A patch of helices and loops crowded with carboxylates, with aromatic, aliphatic and a few basic side chains set among them, poses a mixed chemical problem. A binder has to cover the greasy groups while offering partners to the charges it pulls out of water. The site here belonged to the UPF0122 protein Teth39_1278 of Thermoanaerobacter pseudethanolicus, and the binder was a 122-residue nanobody.

Target sequence: MDDDFLFMTLLYDFYGALLTDKQREIFEMYYLNDYSLGEISELLDISRQGVYDTLKRAESSLEFFEEKLGLVKRHQEIMNKLDKIKKGIEIIRERERDPEILKIIEEIAREIEELNP

Starting nanobody: AVQLQASGGGFVQPGGSLRLSCAASGFTSSIKVMGWFRQAPGKEREFVSYIRVSNGPTYYEDSVKGRFTISRDNSKNTVYLQMNSLRAEDTATYYCAATEISTREPEFWIYWGQGTQVTVSS

All structures and outcomes below were computer predictions, not measurements. Residues are numbered sequentially along each chain, not by an antibody scheme. Each variant was built from the running best, initially the starting nanobody, and compared with it.

The first variant changed proline 57 to leucine in CDR2 and glutamate 107 to aspartate in CDR3. The proline had rested on target Asp4 and Phe7, and the glutamate had formed a salt bridge with target Arg48. Predicted binding was about the same, and neither mutation was kept. Leucine also reached target Asp2 and aspartate preserved the bridge, but losses elsewhere may have offset any gain.

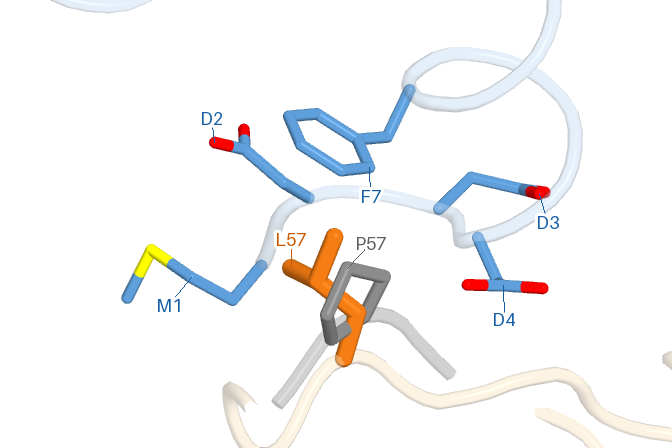
Proline 57 to leucine near target Asp2, Asp4 and Phe7, with the old side chain gray, the new one orange and target residues blue. Dashes in these pictures mark polar contacts in a single prediction; the text follows the consensus of the predictions, so the two can differ.

Next came asparagine 55 to glycine, glycine 56 to aspartate and isoleucine 110 to lysine. The asparagine had lain against target Phe7, the glycine had no steady partner, and the isoleucine had grazed target Tyr52. The ranking hardly moved, so the starting design stayed. Position 55 lost its contact and the other two added none, suggesting that the asparagine contributed little.

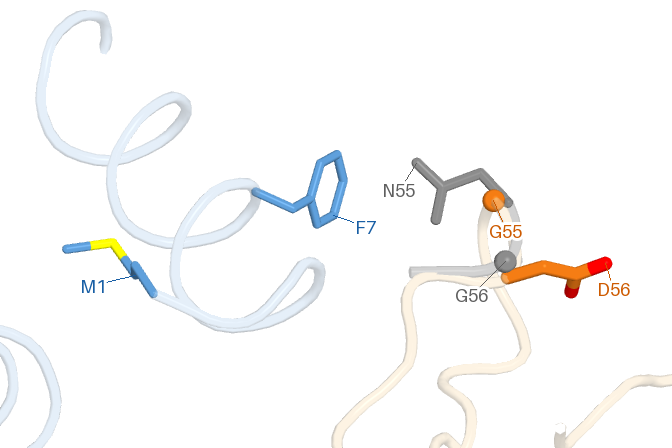
Asparagine 55 to glycine and glycine 56 to aspartate, beside target Met1 and Phe7.

Tyrosine 50 to asparagine was combined with asparagine 55 to methionine and glutamate 105 to aspartate. The tyrosine had hydrogen-bonded to target Asp4, the asparagine had touched Phe7, and the glutamate had met target Ser36 and Leu37, bonding to the latter's backbone. This variant ranked far lower. Methionine still touched target Phe7, but binder Asn50 scarcely reached Asp4, and the aspartate turned to target Arg48. Shortening two hydrogen-bonding side chains was the likely cost.

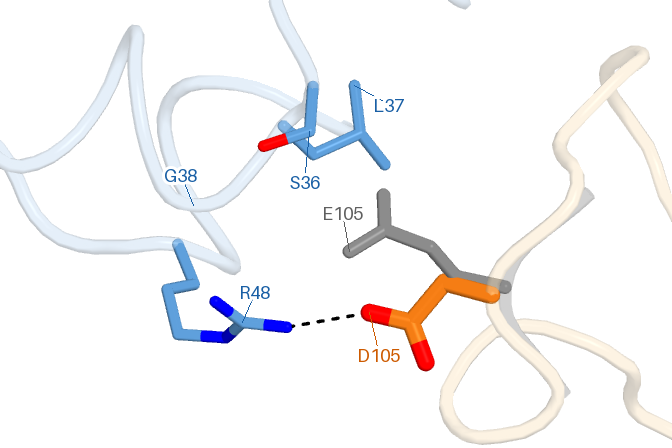
Glutamate 105 to aspartate, with target Ser36, Leu37 and Arg48.

Another variant took lysine 32 to glutamate in CDR1, arginine 52 to tryptophan and proline 57 to leucine. The lysine had brushed target Ser60 and Glu63, the arginine had bridged target Asp4, Glu59 and Glu63, and the proline had covered Asp4 and Phe7. Predicted affinity decreased sharply. No reliable binding pose emerged, plausibly because two positive charges had been removed, and a negative one added, beside an acidic cluster.

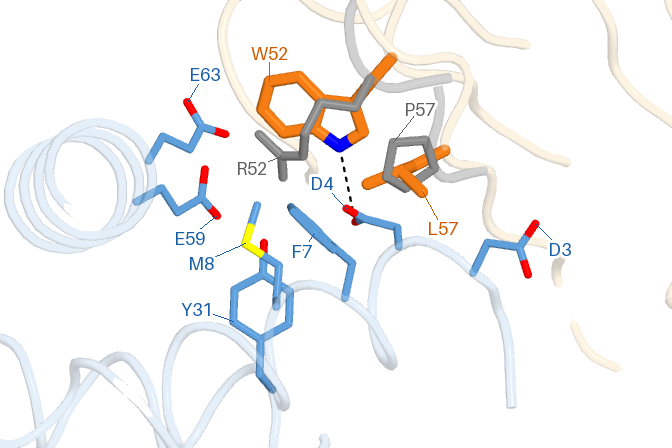
Arginine 52 to tryptophan and proline 57 to leucine, among target Asp4, Phe7, Glu59 and Glu63.

Asparagine 55 to isoleucine and glycine 56 to phenylalanine accompanied glutamate 100 to isoleucine. The first two sites had offered only the contact with target Phe7, while the glutamate had hydrogen-bonded to target Tyr52 and paired with target Lys56. Predicted binding was much weaker, and the nanobody could not be placed with confidence. Trading polar partners for greasy bulk may have been responsible.

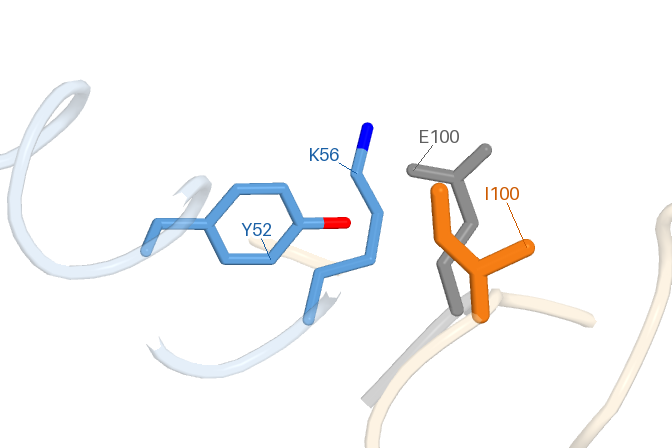
Glutamate 100 to isoleucine, with target Tyr52 and Lys56.

The following mutations were arginine 52 to asparagine, threonine 58 to serine and glutamate 100 to aspartate. The arginine had held the acidic cluster, the threonine's backbone had bonded to that of target Asp2 and Asp4, and the glutamate had engaged target Tyr52 and Lys56. The variant ranked far lower and gave no trustworthy pose. Losing the arginine's charge was the least conservative change and a natural suspect, though it was not isolated.

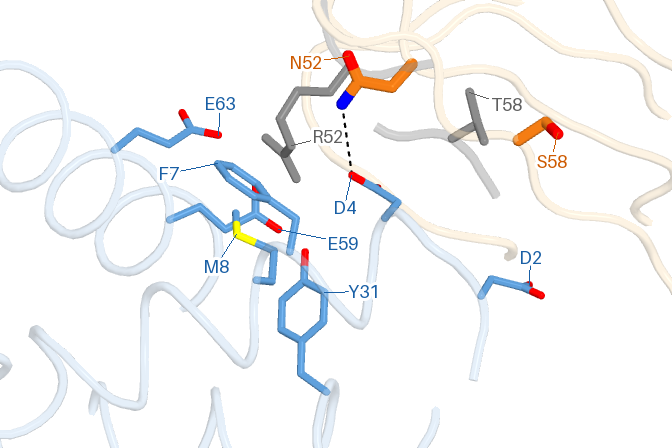
Arginine 52 to asparagine and threonine 58 to serine, near target Asp2, Asp4, Glu59 and Glu63.

Proline 57 to serine came with phenylalanine 108 to tryptophan and isoleucine 110 to glutamine. The proline had sat on target Asp4 and Phe7, the phenylalanine had lain against target Leu37, Arg48 and Tyr52, and the isoleucine had skimmed that tyrosine. Predicted affinity increased slightly, making this the running best. Serine hydrogen-bonded to target Asp4, and the larger indole ring extended to target Gln49 while retaining the old contacts. Either could have helped.

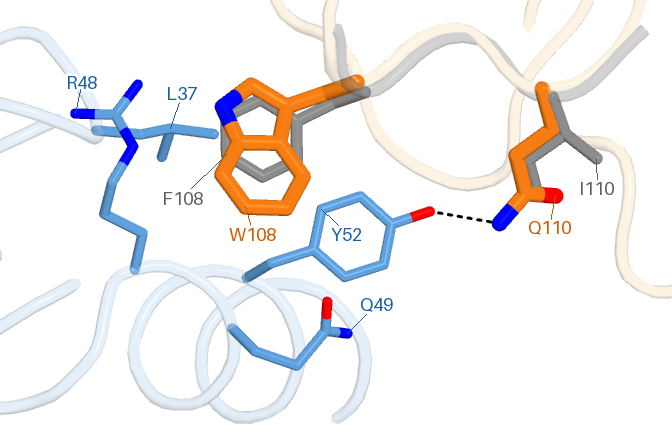
Phenylalanine 108 to tryptophan and isoleucine 110 to glutamine, with target Leu37, Arg48, Gln49 and Tyr52.

On that background came valine 53 to lysine and serine 54 to lysine. The valine had no steady contact, and the serine had hydrogen-bonded to target Glu63. The pair ranked far lower and was dropped. Binder Lys54 formed a salt bridge with target Glu67, while binder Arg52 lost packing against target Phe7 and Met8. These contacts did not readily explain so large a fall.

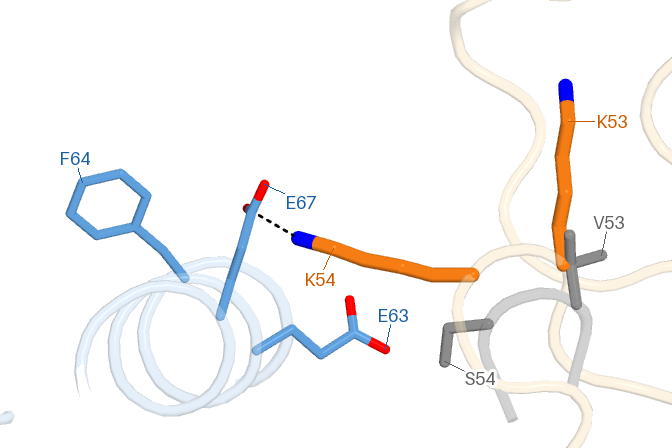
Serine 54 to lysine and valine 53 to lysine, near target Glu63, Phe64 and Glu67.

Within CDR3, isoleucine 101 to tyrosine joined arginine 104 to histidine and tryptophan 108 to isoleucine. Binder Ile101 had nestled among target Tyr52, Leu55, Lys56 and Glu59, the arginine had paired with target Asp34, and the tryptophan had covered the patch around target Leu37. Predicted binding became far weaker, with no dependable pose. Crowding at 101, the lost charge and the lost indole were all possible causes.

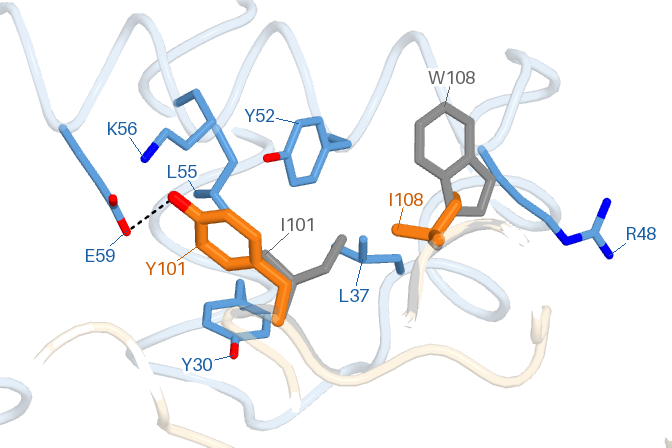
Isoleucine 101 to tyrosine and tryptophan 108 to isoleucine in superimposed binders, with target Leu37, Arg48, Tyr52 and Leu55.

Asparagine 55 to tryptophan was then paired with isoleucine 101 to leucine, altering the residue on target Phe7 and the one among target Tyr52, Leu55, Lys56 and Glu59. The variant ranked slightly higher and became the running best. Tryptophan spanned target Phe7, Glu66 and Val72, while leucine exchanged target Lys56 for Leu37. The broad ring plausibly helped by covering surface beyond asparagine's reach.

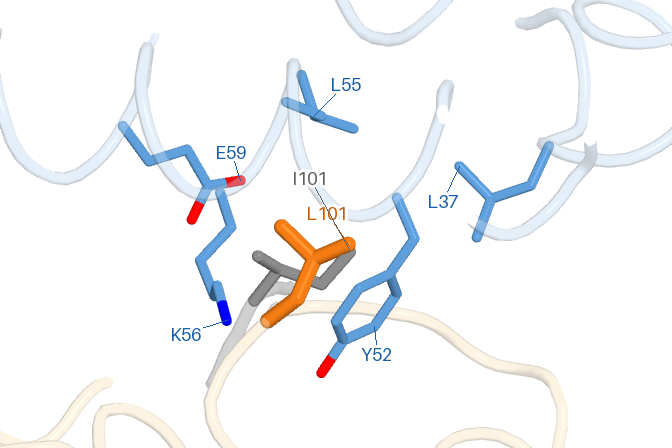
Isoleucine 101 to leucine, among target Leu37, Tyr52, Leu55, Lys56 and Glu59.

The next variant changed serine 54 to lysine, leucine 101 to isoleucine and proline 106 to alanine. The serine now only grazed target Glu63, the leucine touched target Leu37, Tyr52, Leu55 and Glu59, and the proline had no steady partner. Predicted binding was slightly stronger, and all three were carried forward. Isoleucine regained target Lys56, the new lysine bridged to target Glu67, and binder Lys32 engaged target Ser60 and Glu63. Better charge pairing may have helped, although the same Glu67 bridge had appeared earlier in a much lower-ranked variant.

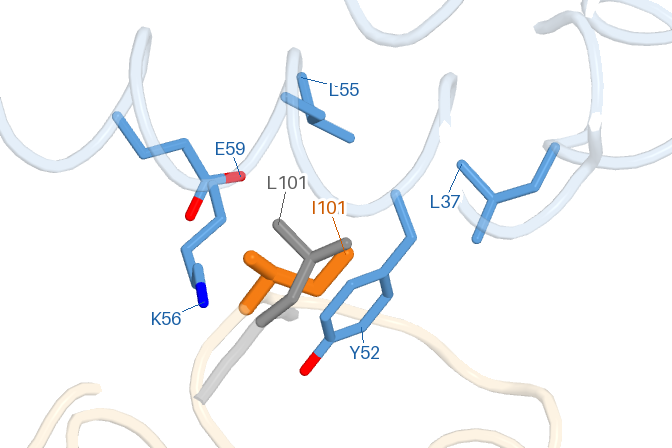
Leucine 101 to isoleucine, with target Leu37, Tyr52, Leu55, Lys56 and Glu59.

Serine 30 to aspartate and valine 53 to lysine altered two residues without steady target contacts. Predicted affinity was essentially unchanged, and the running best stood. Neither new side chain found a partner, and contacts gained and lost elsewhere may have balanced.

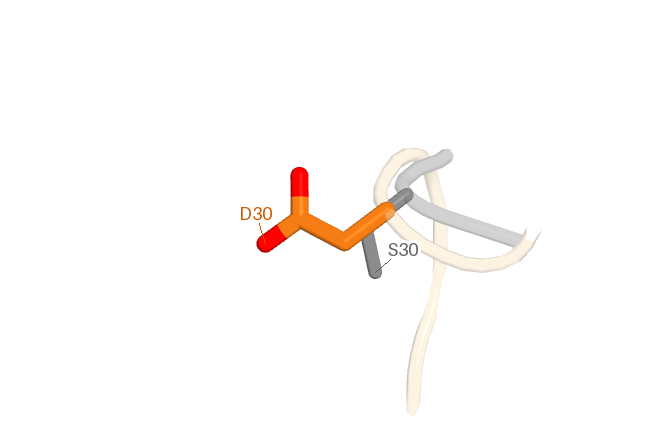
Serine 30 to aspartate, with no target residue close enough to draw.

Glutamate 100 to valine, serine 102 to histidine and threonine 103 to phenylalanine followed. The glutamate had held target Tyr52 and Lys56, the serine had hydrogen-bonded to target Tyr30, Tyr31 and Glu59, and the threonine had brushed Tyr30. The result ranked far lower. Phenylalanine spread over target Tyr30, Leu37, Tyr52 and Leu55, and histidine made hydrogen bonds of its own, but valine lost both of glutamate's polar links. The added packing apparently could not repay that loss, or the cost of fitting larger residues.

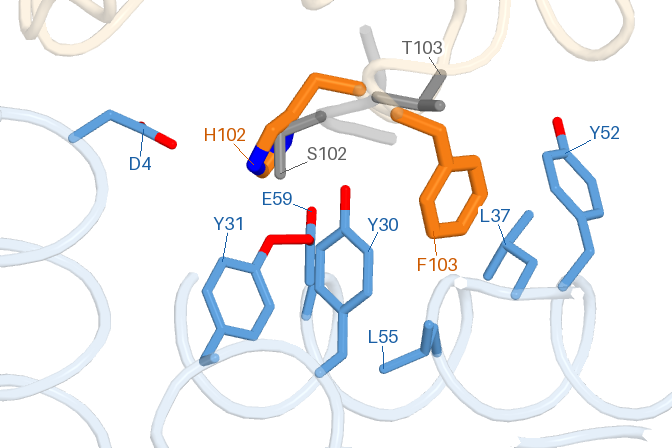
Serine 102 to histidine and threonine 103 to phenylalanine, near target Tyr30, Tyr31, Leu37 and Glu59.

Serine 30 to aspartate returned alongside tryptophan 55 to glycine. The serine had no steady contact, whereas the tryptophan lay across target Phe7, Glu63, Glu66 and Glu67. Predicted affinity decreased. Aspartate gained a salt bridge with target Lys56, but glycine kept none of the ring's contacts. Since the aspartate had been tolerated before, the missing indole was the likelier cause.

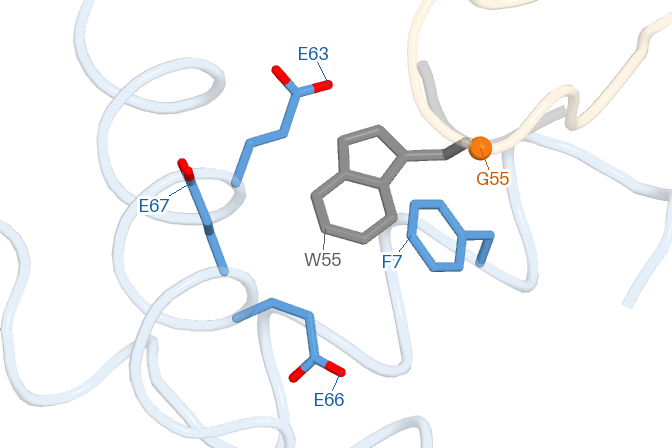
Tryptophan 55 to glycine, with target Phe7, Glu63, Glu66 and Glu67.

Valine 53 to lysine was next tried with tryptophan 109 to tyrosine, at two sites that made no steady target contact. The variant ranked slightly higher and became the running best. Neither replacement engaged the target, so direct contacts did not explain the gain. An indirect effect was possible, as binder Trp55 gained a hydrogen bond to target Glu63, and binder Ser102 one to target Asp4.

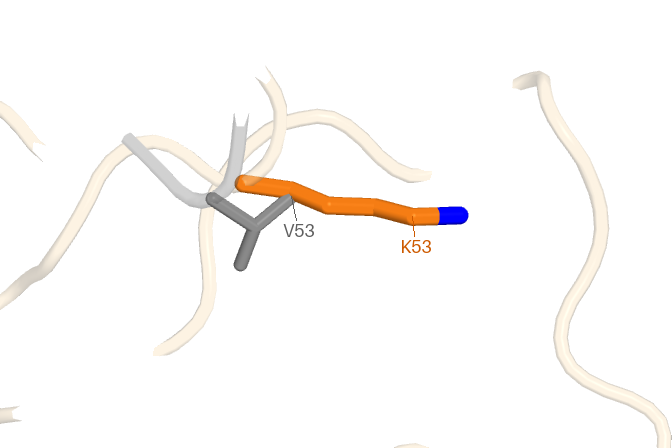
Valine 53 to lysine, with no target residue near enough to show.

Tryptophan 55 to histidine was combined with glutamate 105 to tryptophan. The old tryptophan had covered target Phe7 and the nearby glutamates, while the binder's glutamate by now only skimmed target Ser36 and Leu37. Predicted binding was much weaker, and no credible pose was found. A smaller ring at 55, excess bulk at 105, or both may have spoiled the fit.

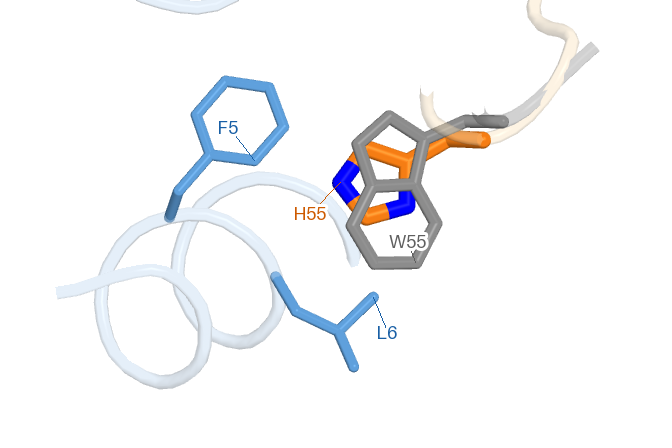
Tryptophan 55 to histidine in superimposed binders, with target Phe5 and Leu6.

Then came lysine 32 to aspartate and tryptophan 108 to glutamate. The lysine had bonded to target Ser60 and Glu63, and the tryptophan had rested on target Leu37, Arg48 and Tyr52. This variant ranked lower. Glutamate retained some packing and paired with target Arg48, but aspartate put a negative charge beside target Glu63. That repulsion and the loss of the ring probably outweighed the new salt bridge.

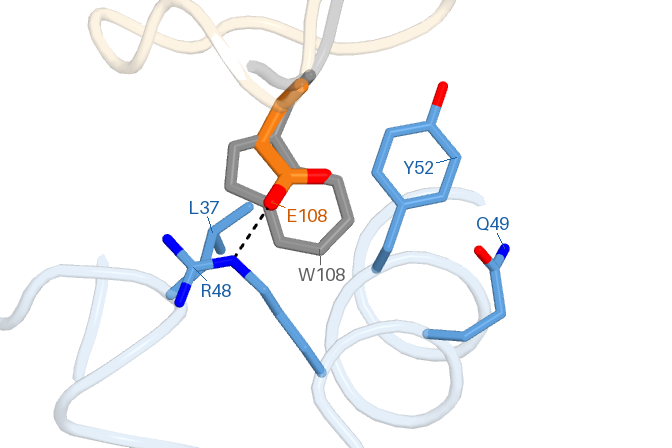
Tryptophan 108 to glutamate, beside target Leu37, Arg48, Gln49 and Tyr52.

Arginine 52 to leucine and glutamate 107 to aspartate changed the residues that bridged to the acidic cluster and to target Arg48, respectively. Predicted affinity decreased steeply. Leucine touched only target Phe7, aspartate scarcely reached Arg48, and binder Tyr50 let go of target Asp4. The same aspartate had been tolerated in the first variant, which pointed to the arginine as the main loss.

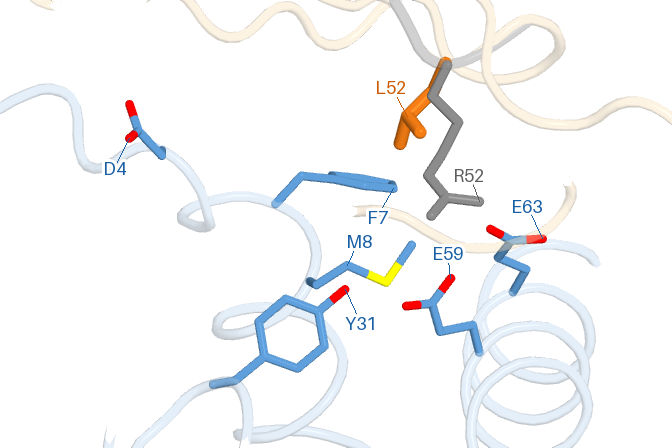
Arginine 52 to leucine, among target Asp4, Phe7, Glu59 and Glu63.

Glycine 56 to asparagine came with serine 102 to asparagine. The glycine had no steady partner, while the serine had hydrogen-bonded to target Asp4 and Tyr31 and, through its backbone, to target Tyr30 and Glu59. Predicted binding was weaker. Binder Asn56 merely grazed target Met1, and binder Asn102 lost the Glu59 bond and the packing against Tyr31, perhaps because this polar niche suited a smaller residue.

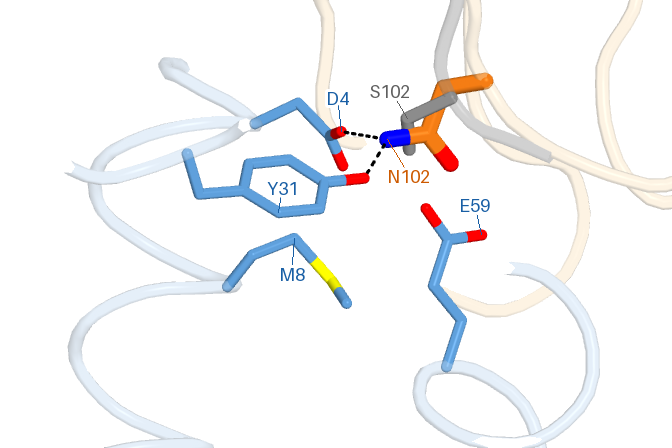
Serine 102 to asparagine, with target Asp4, Met8, Tyr31 and Glu59.

The overall best was the variant that added Lys53 and Tyr109 to the nanobody's earlier Lys54, Trp55, Ser57, Ala106, Trp108 and Gln110. Although each accepted step was slight, it ranked far higher than the start, and its interface was predicted with moderate confidence.

Final nanobody: AVQLQASGGGFVQPGGSLRLSCAASGFTSSIKVMGWFRQAPGKEREFVSYIRKKWGSTYYEDSVKGRFTISRDNSKNTVYLQMNSLRAEDTATYYCAATEISTREAEWYQYWGQGTQVTVSS

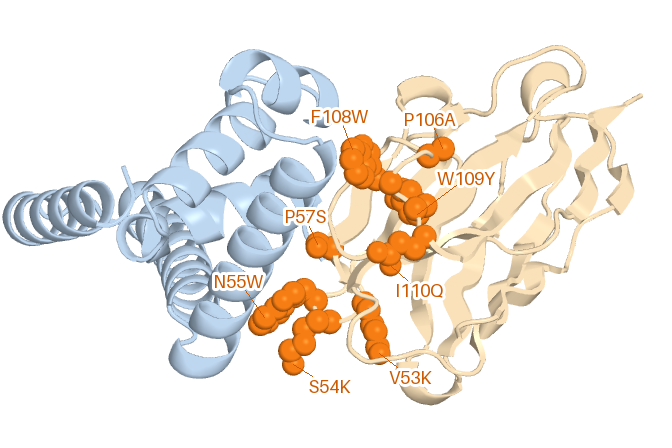
The final complex, with the target pale blue, the binder pale orange and side chains that differ from the start as orange spheres.

For this target, the predictions favored positive charge facing the acidic cluster: binder Arg52 against target Asp4, Glu59 and Glu63, supported by binder Lys32. They favored broad rings at binder positions 55, over target Phe7 and the neighboring glutamates, and 108, over target Leu37, Arg48 and Tyr52, with a branched aliphatic residue at 101. Around target Asp4, the preferred design offered hydroxyl groups from binder Tyr50, Ser57 and Ser102 and the backbone of Thr58. Binder Glu100, Arg104 and Glu107 matched target Lys56, Asp34 and Arg48, respectively.

The predictions disfavored variants that replaced binder Arg52 or Glu100, shortened Tyr50, shrank either interface tryptophan, enlarged Ser102 or put an acid at position 32. Because mutations always came in groups, these preferences remain inferences, and a new salt bridge or extra packing often failed to improve predicted binding when established contacts were lost along the way.